The nanobody studied here covered a patch of strands and neighbouring loops on a secreted protein from Actinomycetes, possibly one domain of a longer chain.

Target: MVGALVTTIASPAFAGQNASVYCGLTKSDSVGTWNNCGYAQFLSNSIYGVGEELLVVTDLNDDGWSAAVQNYRYDMADPGPYLGIAGGINTDREYRLHMPEGTKIKFRVCPYKVNAGLYTSLCGPWVTGVA

Starting binder: QVQLQESGGGLVQPGGSLRLSCAASGSISGFLPVGWYRQAPGKQREQVATIFFGGFKLYADSVKGRFTISRDNAKNTVYLQMNSLKPEDTAVYYCNADYITDSGGLVDSWGQGTQVTVSS

Co-folded model of the target and the binder:
Amino acid sequence: MVGALVTTIASPAFAGQNASVYCGLTKSDSVGTWNNCGYAQFLSNSIYGVGEELLVVTDLNDDGWSAAVQNYRYDMADPGPYLGIAGGINTDREYRLHMPEGTKIKFRVCPYKVNAGLYTSLCGPWVTGVA
Amino acid sequence: QVQLQESGGGLVQPGGSLRLSCAASGSISGFLPVGWYRQAPGKQREQVATIFFGGFKLYADSVKGRFTISRDNAKNTVYLQMNSLKPEDTAVYYCNADYITDSGGLVDSWGQGTQVTVSS
Repeated sequence: MVGALVTTIASPAFAGQNASVYCGLTKSDSVGTWNNCGYAQFLSNSIYGVGEELLVVTDLNDDGWSAAVQNYRYDMADPGPYLGIAGGINTDREYRLHMPEGTKIKFRVCPYKVNAGLYTSLCGPWVTGVA
Repeated sequence: QVQLQESGGGLVQPGGSLRLSCAASGSISGFLPVGWYRQAPGKQREQVATIFFGGFKLYADSVKGRFTISRDNAKNTVYLQMNSLKPEDTAVYYCNADYITDSGGLVDSWGQGTQVTVSS
């Protein structure tokens, strides 16, 4: 399994489910590891409180492509997909979400360029978070 | 595998300060988000502060203005400066970090925790 991690924050059965995922680019980092296109994390019980979820996307590579988080919001009548974009070199972009408890978000990270859209063959895997 | 080690906990009086450190050992290319969490006896573990790779910081409302999270990438260490401590800050404090392994997998790690006790 490459590029996806699902974790639970806090202990009780209805605490929701955090999730994180990355997209890996094909280049090695000069420090001797992966040179990844981007990373995203869903925080089910964000520090803003219950029902105040957070989706953060981070651009990890300055190769002329941004990192985008493509997501489906199953708490909404039109679940999407929706797109969040890290706007800038080595930046995070956060989206504050308001989701009913137990509802789901499915997301992945892709390389993105304005004139080309998502580079879908290089997207990371889909992962699901629960509010 | 990356190992996280918390330090800096202890016993302090109300209004005092402590600085927690979370140091990584092992082979990593760097941290992605790093978070501080705390758990008091009989309570759920709660998020206290998180710093993301690009510098975005989150703080629980209960600690805003009192706690500051920071990162020293050269030392693979994240700090939590805790000022104006209150008895309700008493807990075991844990750090958690996401990282990408040399083989390209995404993994998270938790430290073993450090006790902070605020009492008069």

Residues are numbered sequentially along each chain, not by an antibody scheme. Initially, the binder's CDR3 lay across the target's Ser20, Val21, Tyr22 and Tyr39, with CDR1 beside it on Tyr39 and Leu60. CDR2 covered the target's Val56, Thr58 and Asp92. All structures, and all verdicts on whether a swap helped, hurt or preserved binding, were computed rather than measured.

## Variant 1: S29R

Ser29, in CDR1, had no steady contact with the target. As far as predicted binding went, S29R was severely detrimental. The binder could not be placed reliably, and the old contacts do not explain why.

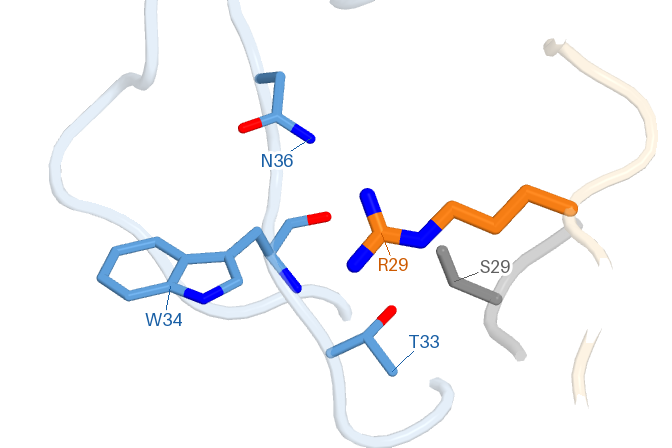
S29R overlaid on the earlier pose near the target's Thr33, Trp34 and Asn36, with the old side chain gray, the new one orange and target residues blue. Each close-up shows one of several predicted models, with close polar atoms joined by dashes; only those that persist from model to model count as bonds in the text.

## Variant 2: L106I

Leu106, in CDR3, rested against the target's Ser20, Val21, Tyr22 and Tyr39. What L106I did, basically, was reduce predicted binding. No dependable pose emerged. Isoleucine is as large as leucine but branches closer to the backbone, so shape probably mattered.

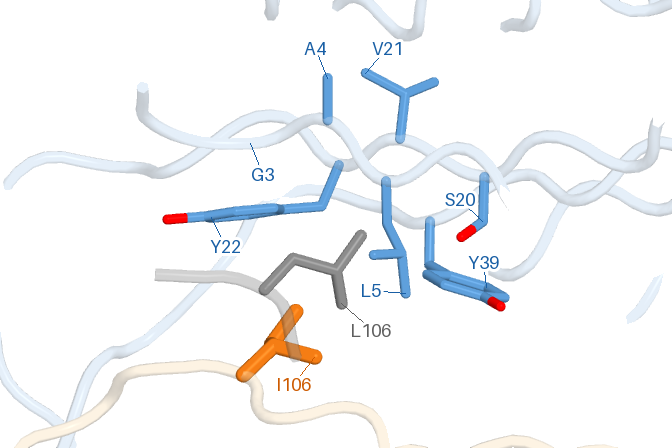
L106I overlaid on the earlier pose near the target's Ser20, Tyr22 and Tyr39.

## Variant 3: L106G

L106G removed the side chain from that same patch. After this swap, the binder showed a large loss in computed affinity relative to the running best. Its placement was uncertain; glycine presumably left the tyrosines uncovered and loosened the loop.

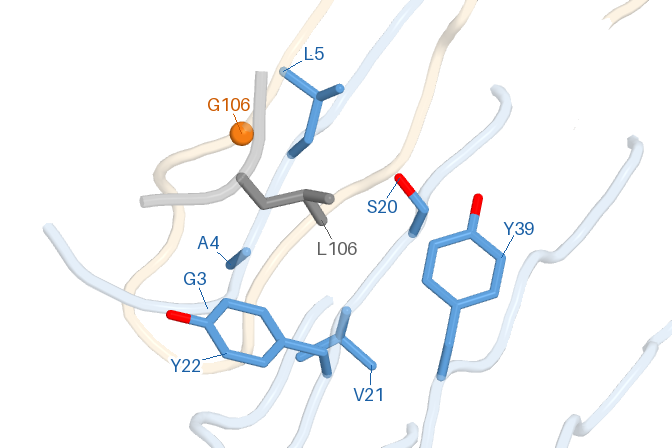
L106G overlaid on the earlier pose near the target's Val21, Tyr22 and Tyr39.

## Variant 4: L106Y

L106Y put an aromatic ring where leucine had met the target's tyrosines. This variant was expected to bind far more weakly than the running best, and had no reliable pose. Together, the swaps at 106 suggested a site fitted to both the size and the shape of leucine.

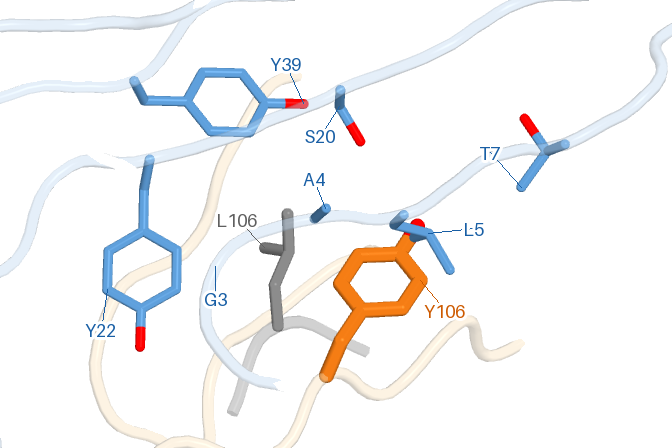
L106Y overlaid on the earlier pose near the target's Leu5, Tyr22 and Tyr39.

## Variant 5: D98N

Asp98, in CDR3, hydrogen-bonded to the target's Ser20 and Tyr39 and leaned on that tyrosine. For modelled binding, D98N was detrimental. The pose was left in doubt. A charged carboxylate probably accepted bonds from those hydroxyls better than a neutral amide could.

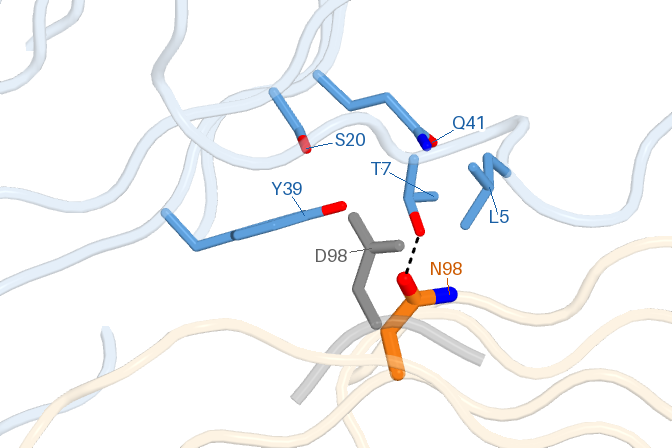
D98N with the target's Ser20, Tyr39 and Gln41.

## Variant 6: S29T+F56I

The binder's Ser29 had no steady partner, while Phe56, in CDR2, lay against the target's Asp92 and Glu94 and bonded to Asp92 through its backbone. What S29T+F56I did was sharply reduce predicted binding. No trustworthy pose resulted, and either swap could have been responsible.

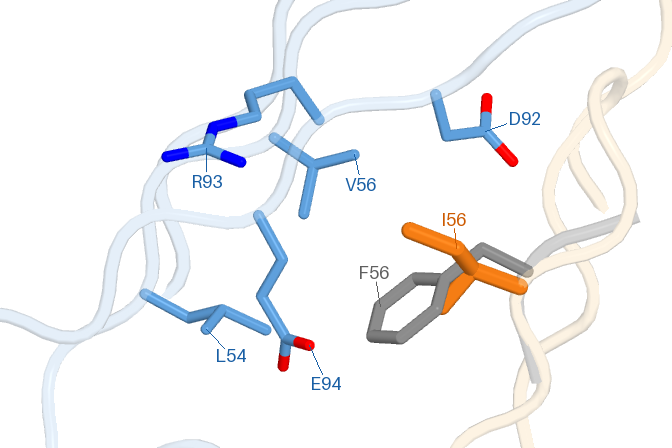
F56I with the target's Val56, Asp92 and Glu94.

## Variant 7: F52G

Phe52, in CDR2, sat on the target's Val56. After F52G, predicted affinity fell far below that of the running best. The binder had no settled position, probably because losing the ring left a gap over a hydrophobic surface.

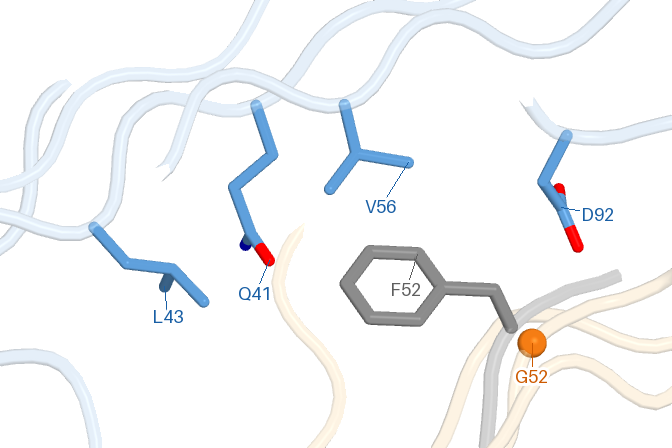
F52G overlaid on the earlier pose near the target's Gln41, Val56 and Asp92.

## Variant 8: D108N

Asp108, in CDR3, had no lasting target contact. The D108N variant was predicted to bind more strongly than the running best, and was carried forward. Asn108 touched the target's Thr7, perhaps because a neutral amide is easier to bury than a charge.

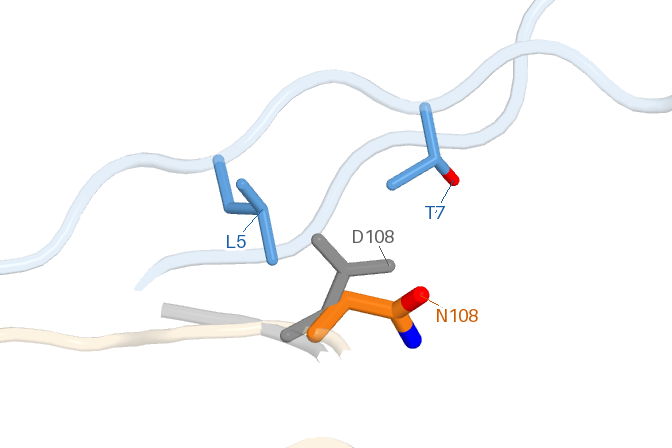
D108N with the target's Leu5 and Thr7.

## Variant 9: G54T

Gly54, in CDR2, made a backbone hydrogen bond to the target's Asp92. As far as computed binding went, G54T was highly detrimental. No convincing pose was found. The turn may have needed backbone angles, or a closeness of approach, that threonine could not manage.

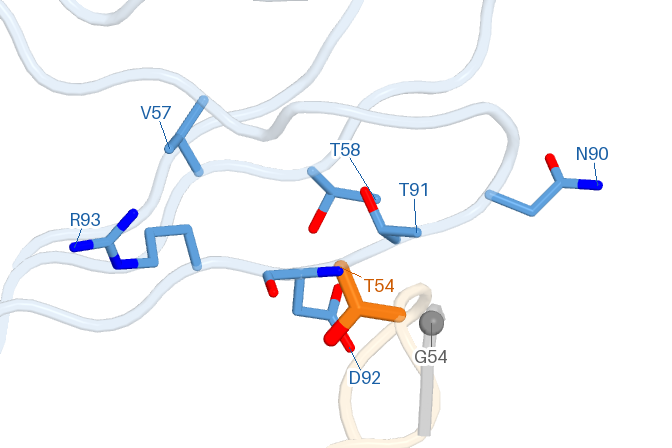
G54T overlaid on the earlier pose near the target's Thr58, Asn90 and Asp92.

## Variant 10: F56L

The binder's Phe56 now touched the target's Val56, Asp92 and Glu94, still bonding to Asp92 through its backbone. What F56L did was boost predicted binding, and it joined the running best. Leu56 kept the bond and the contacts with Asp92 and Glu94, while framework Gln47 reached the target's Ser46. A smaller side chain may have let the binder seat better, though the contacts offered little explanation.

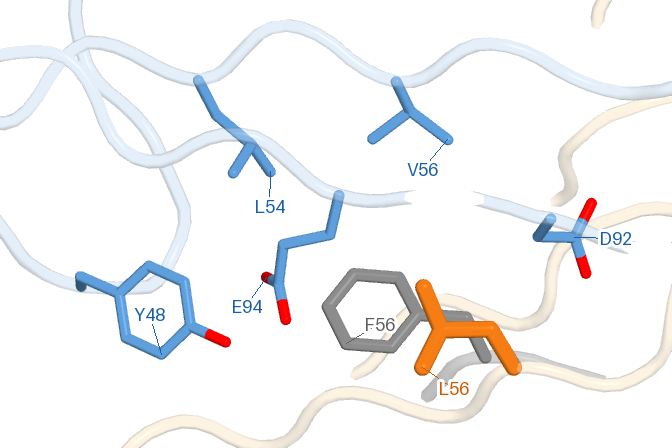
F56L with the target's Leu54, Val56, Asp92 and Glu94.

## Variant 11: F52W

At this stage the binder's Phe52 lay against the target's Val56 and Asp92. After F52W, the binder showed a gain in modelled affinity, and the swap was kept. Trp52 retained those contacts, reached the target's Leu54 and hydrogen-bonded to its Gln41. The binder's Leu56 and Ala60 also met the target's Val56 and Ile47, respectively. The indole probably helped by offering a broader surface and an NH donor, which phenylalanine lacks.

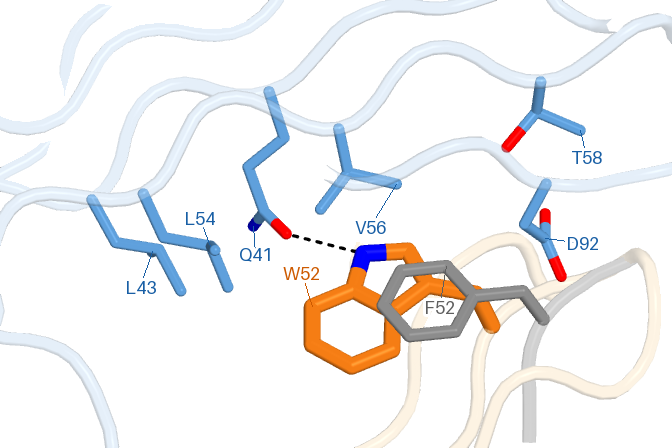
F52W with the target's Gln41, Leu54, Val56 and Asp92.

## Variant 12: W52V+V107I

The binder's Trp52 bonded to the target's Gln41 and covered Leu54, Val56 and Asp92; Val107, in CDR3, only grazed the target's Leu5. The W52V+V107I variant was expected to bind much more weakly than the running best. It could not be positioned with confidence. Losing the ring would fit the F52G result, but neither swap was tested alone.

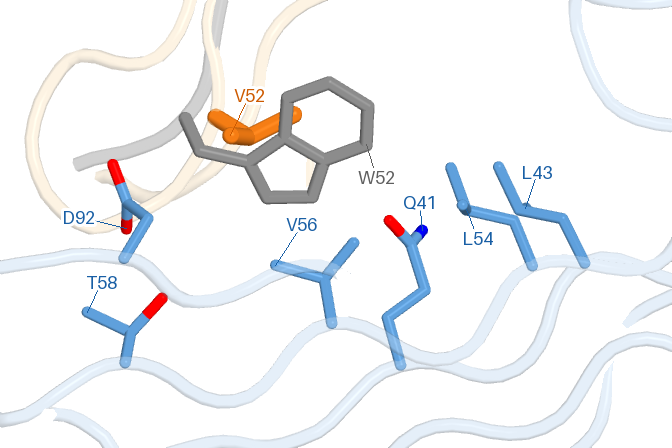
W52V overlaid on the earlier pose near the target's Gln41, Leu54 and Val56.

## Variant 13: F53L+L56F

In CDR2, Phe53 covered the target's Thr58, Leu60 and Asn90, and Leu56 met its Val56, Asp92 and Glu94. For predicted binding, F53L+L56F was detrimental. Leu53 no longer reached Leu60, while Phe56 kept leucine's partners. The binder's Trp52 traded the target's Asp92 for Leu43, and framework Gln47 and Ala60 each lost an interaction. Since the pair undid the helpful F56L, the cost of F53L itself remained unknown.

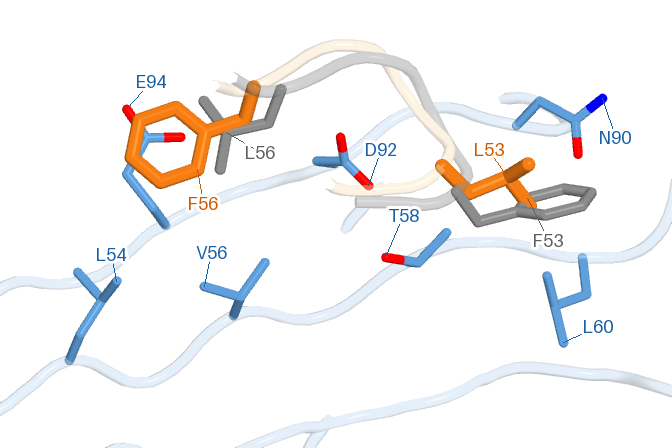
F53L+L56F with the target's Val56, Thr58, Leu60 and Asp92.

## Variant 14: G104Y

Gly104, in CDR3, made a backbone hydrogen bond to the target's Tyr22. What G104Y did, basically, was leave predicted binding about as it was, and it was not kept. Tyr104 found no steady partner, and the binder's Asn108 lost a contact with the target's Leu5. The bond to Tyr22 therefore seemed dispensable.

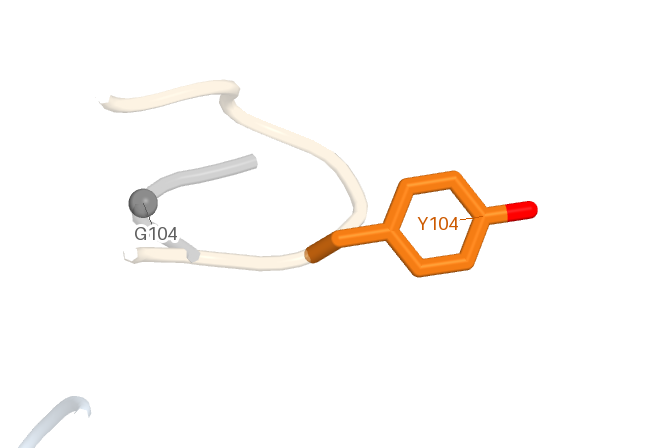
G104Y with the old binder overlaid on the new pose, and no target residue near enough to draw.

## Variant 15: L32F

Leu32, in CDR1, nestled against the target's Tyr39 and Leu60. After L32F, the binder showed a loss in computed affinity relative to the running best. Phe32 kept both partners and neighbouring Pro33 gained the target's Gln41, but the binder's Phe53 lost the target's Asn90. The bulkier ring may have nudged CDR2 aside.

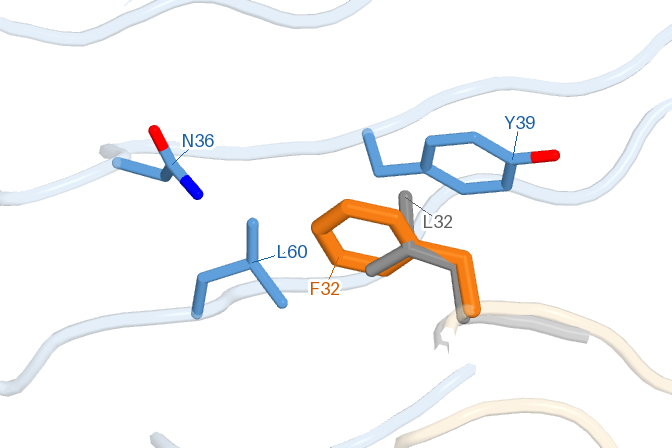
L32F with the target's Asn36, Tyr39 and Leu60.

## Variant 16: F31L+G105N

Phe31, in CDR1, had no steady target contact, and Gly105, in CDR3, only brushed the target's Tyr22. The F31L+G105N variant was predicted to bind more strongly than the running best, and replaced it. Leu31 still had no partner and Asn105 still only brushed Tyr22, so the contacts did not explain the gain, and neither swap could be credited alone.

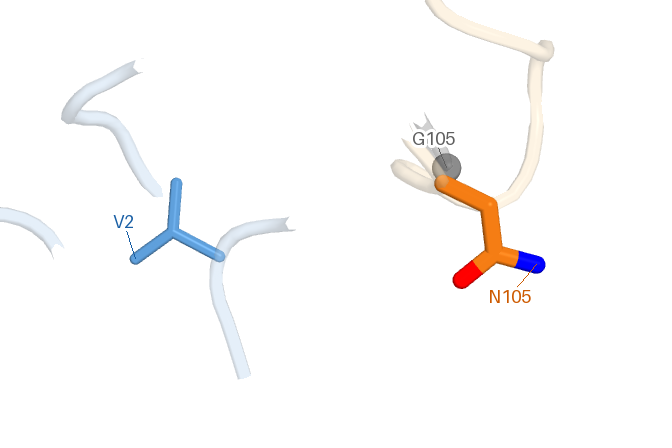
G105N with the target's Val2.

## Variant 17: G55N

Gly55, in CDR2, hydrogen-bonded through its backbone to the target's Asp92. As far as modelled binding went, G55N was roughly neutral, and it was not adopted. Asn55 kept the bond, and the binder's Pro33 picked up the target's Gln41. Asparagine often adopts turn geometries favored by glycine, which may explain the tolerance.

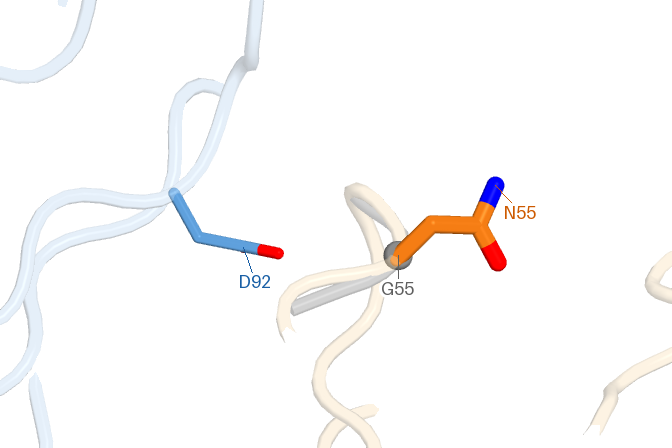
G55N with the target's Asp92.

## What the target wants

The overall best was variant 16, carrying F31L+F52W+F56L+G105N+D108N. It had a confidently modelled interface and was predicted to bind far better than the start.

Final binder: QVQLQESGGGLVQPGGSLRLSCAASGSISGLLPVGWYRQAPGKQREQVATIWFGGLKLYADSVKGRFTISRDNAKNTVYLQMNSLKPEDTAVYYCNADYITDSGNLVNSWGQGTQVTVSS

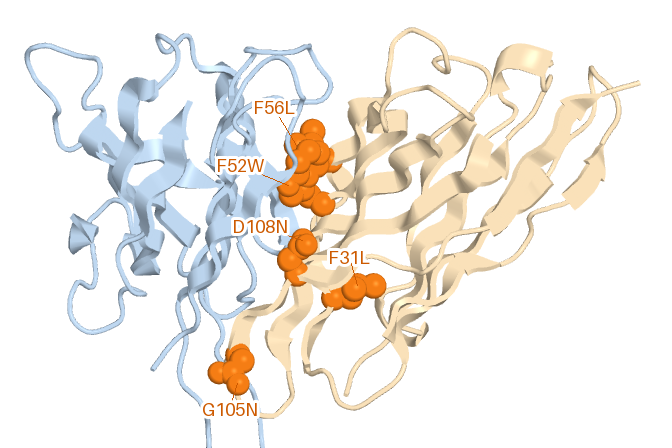
The final complex, with the target pale blue, the binder pale orange and side chains that differ from the start as orange spheres.

In CDR3, the predictions favored leucine at 106, against the target's Leu5, Ser20, Val21, Tyr22 and Tyr39, and aspartate at 98 to bond with Ser20 and Tyr39. Neutral asparagine was preferred to aspartate at 108. In CDR1, leucine at 32 suited the target's Tyr39 and Leu60 better than phenylalanine.

In CDR2, they favored tryptophan at 52, covering the target's Leu54 and Val56 and bonding to Gln41, and leucine at 56. The backbone of binder residues 54 to 56 held the target's Asp92, with glycine favored at 54 and either glycine or asparagine tolerated at 55. Phe53 stayed over the target's Thr58 and Leu60, though its role was never isolated.

The predictions argued against stripping the ring from binder position 52, resizing or reshaping Leu106, neutralizing Asp98, and placing threonine at 54 or arginine at 29.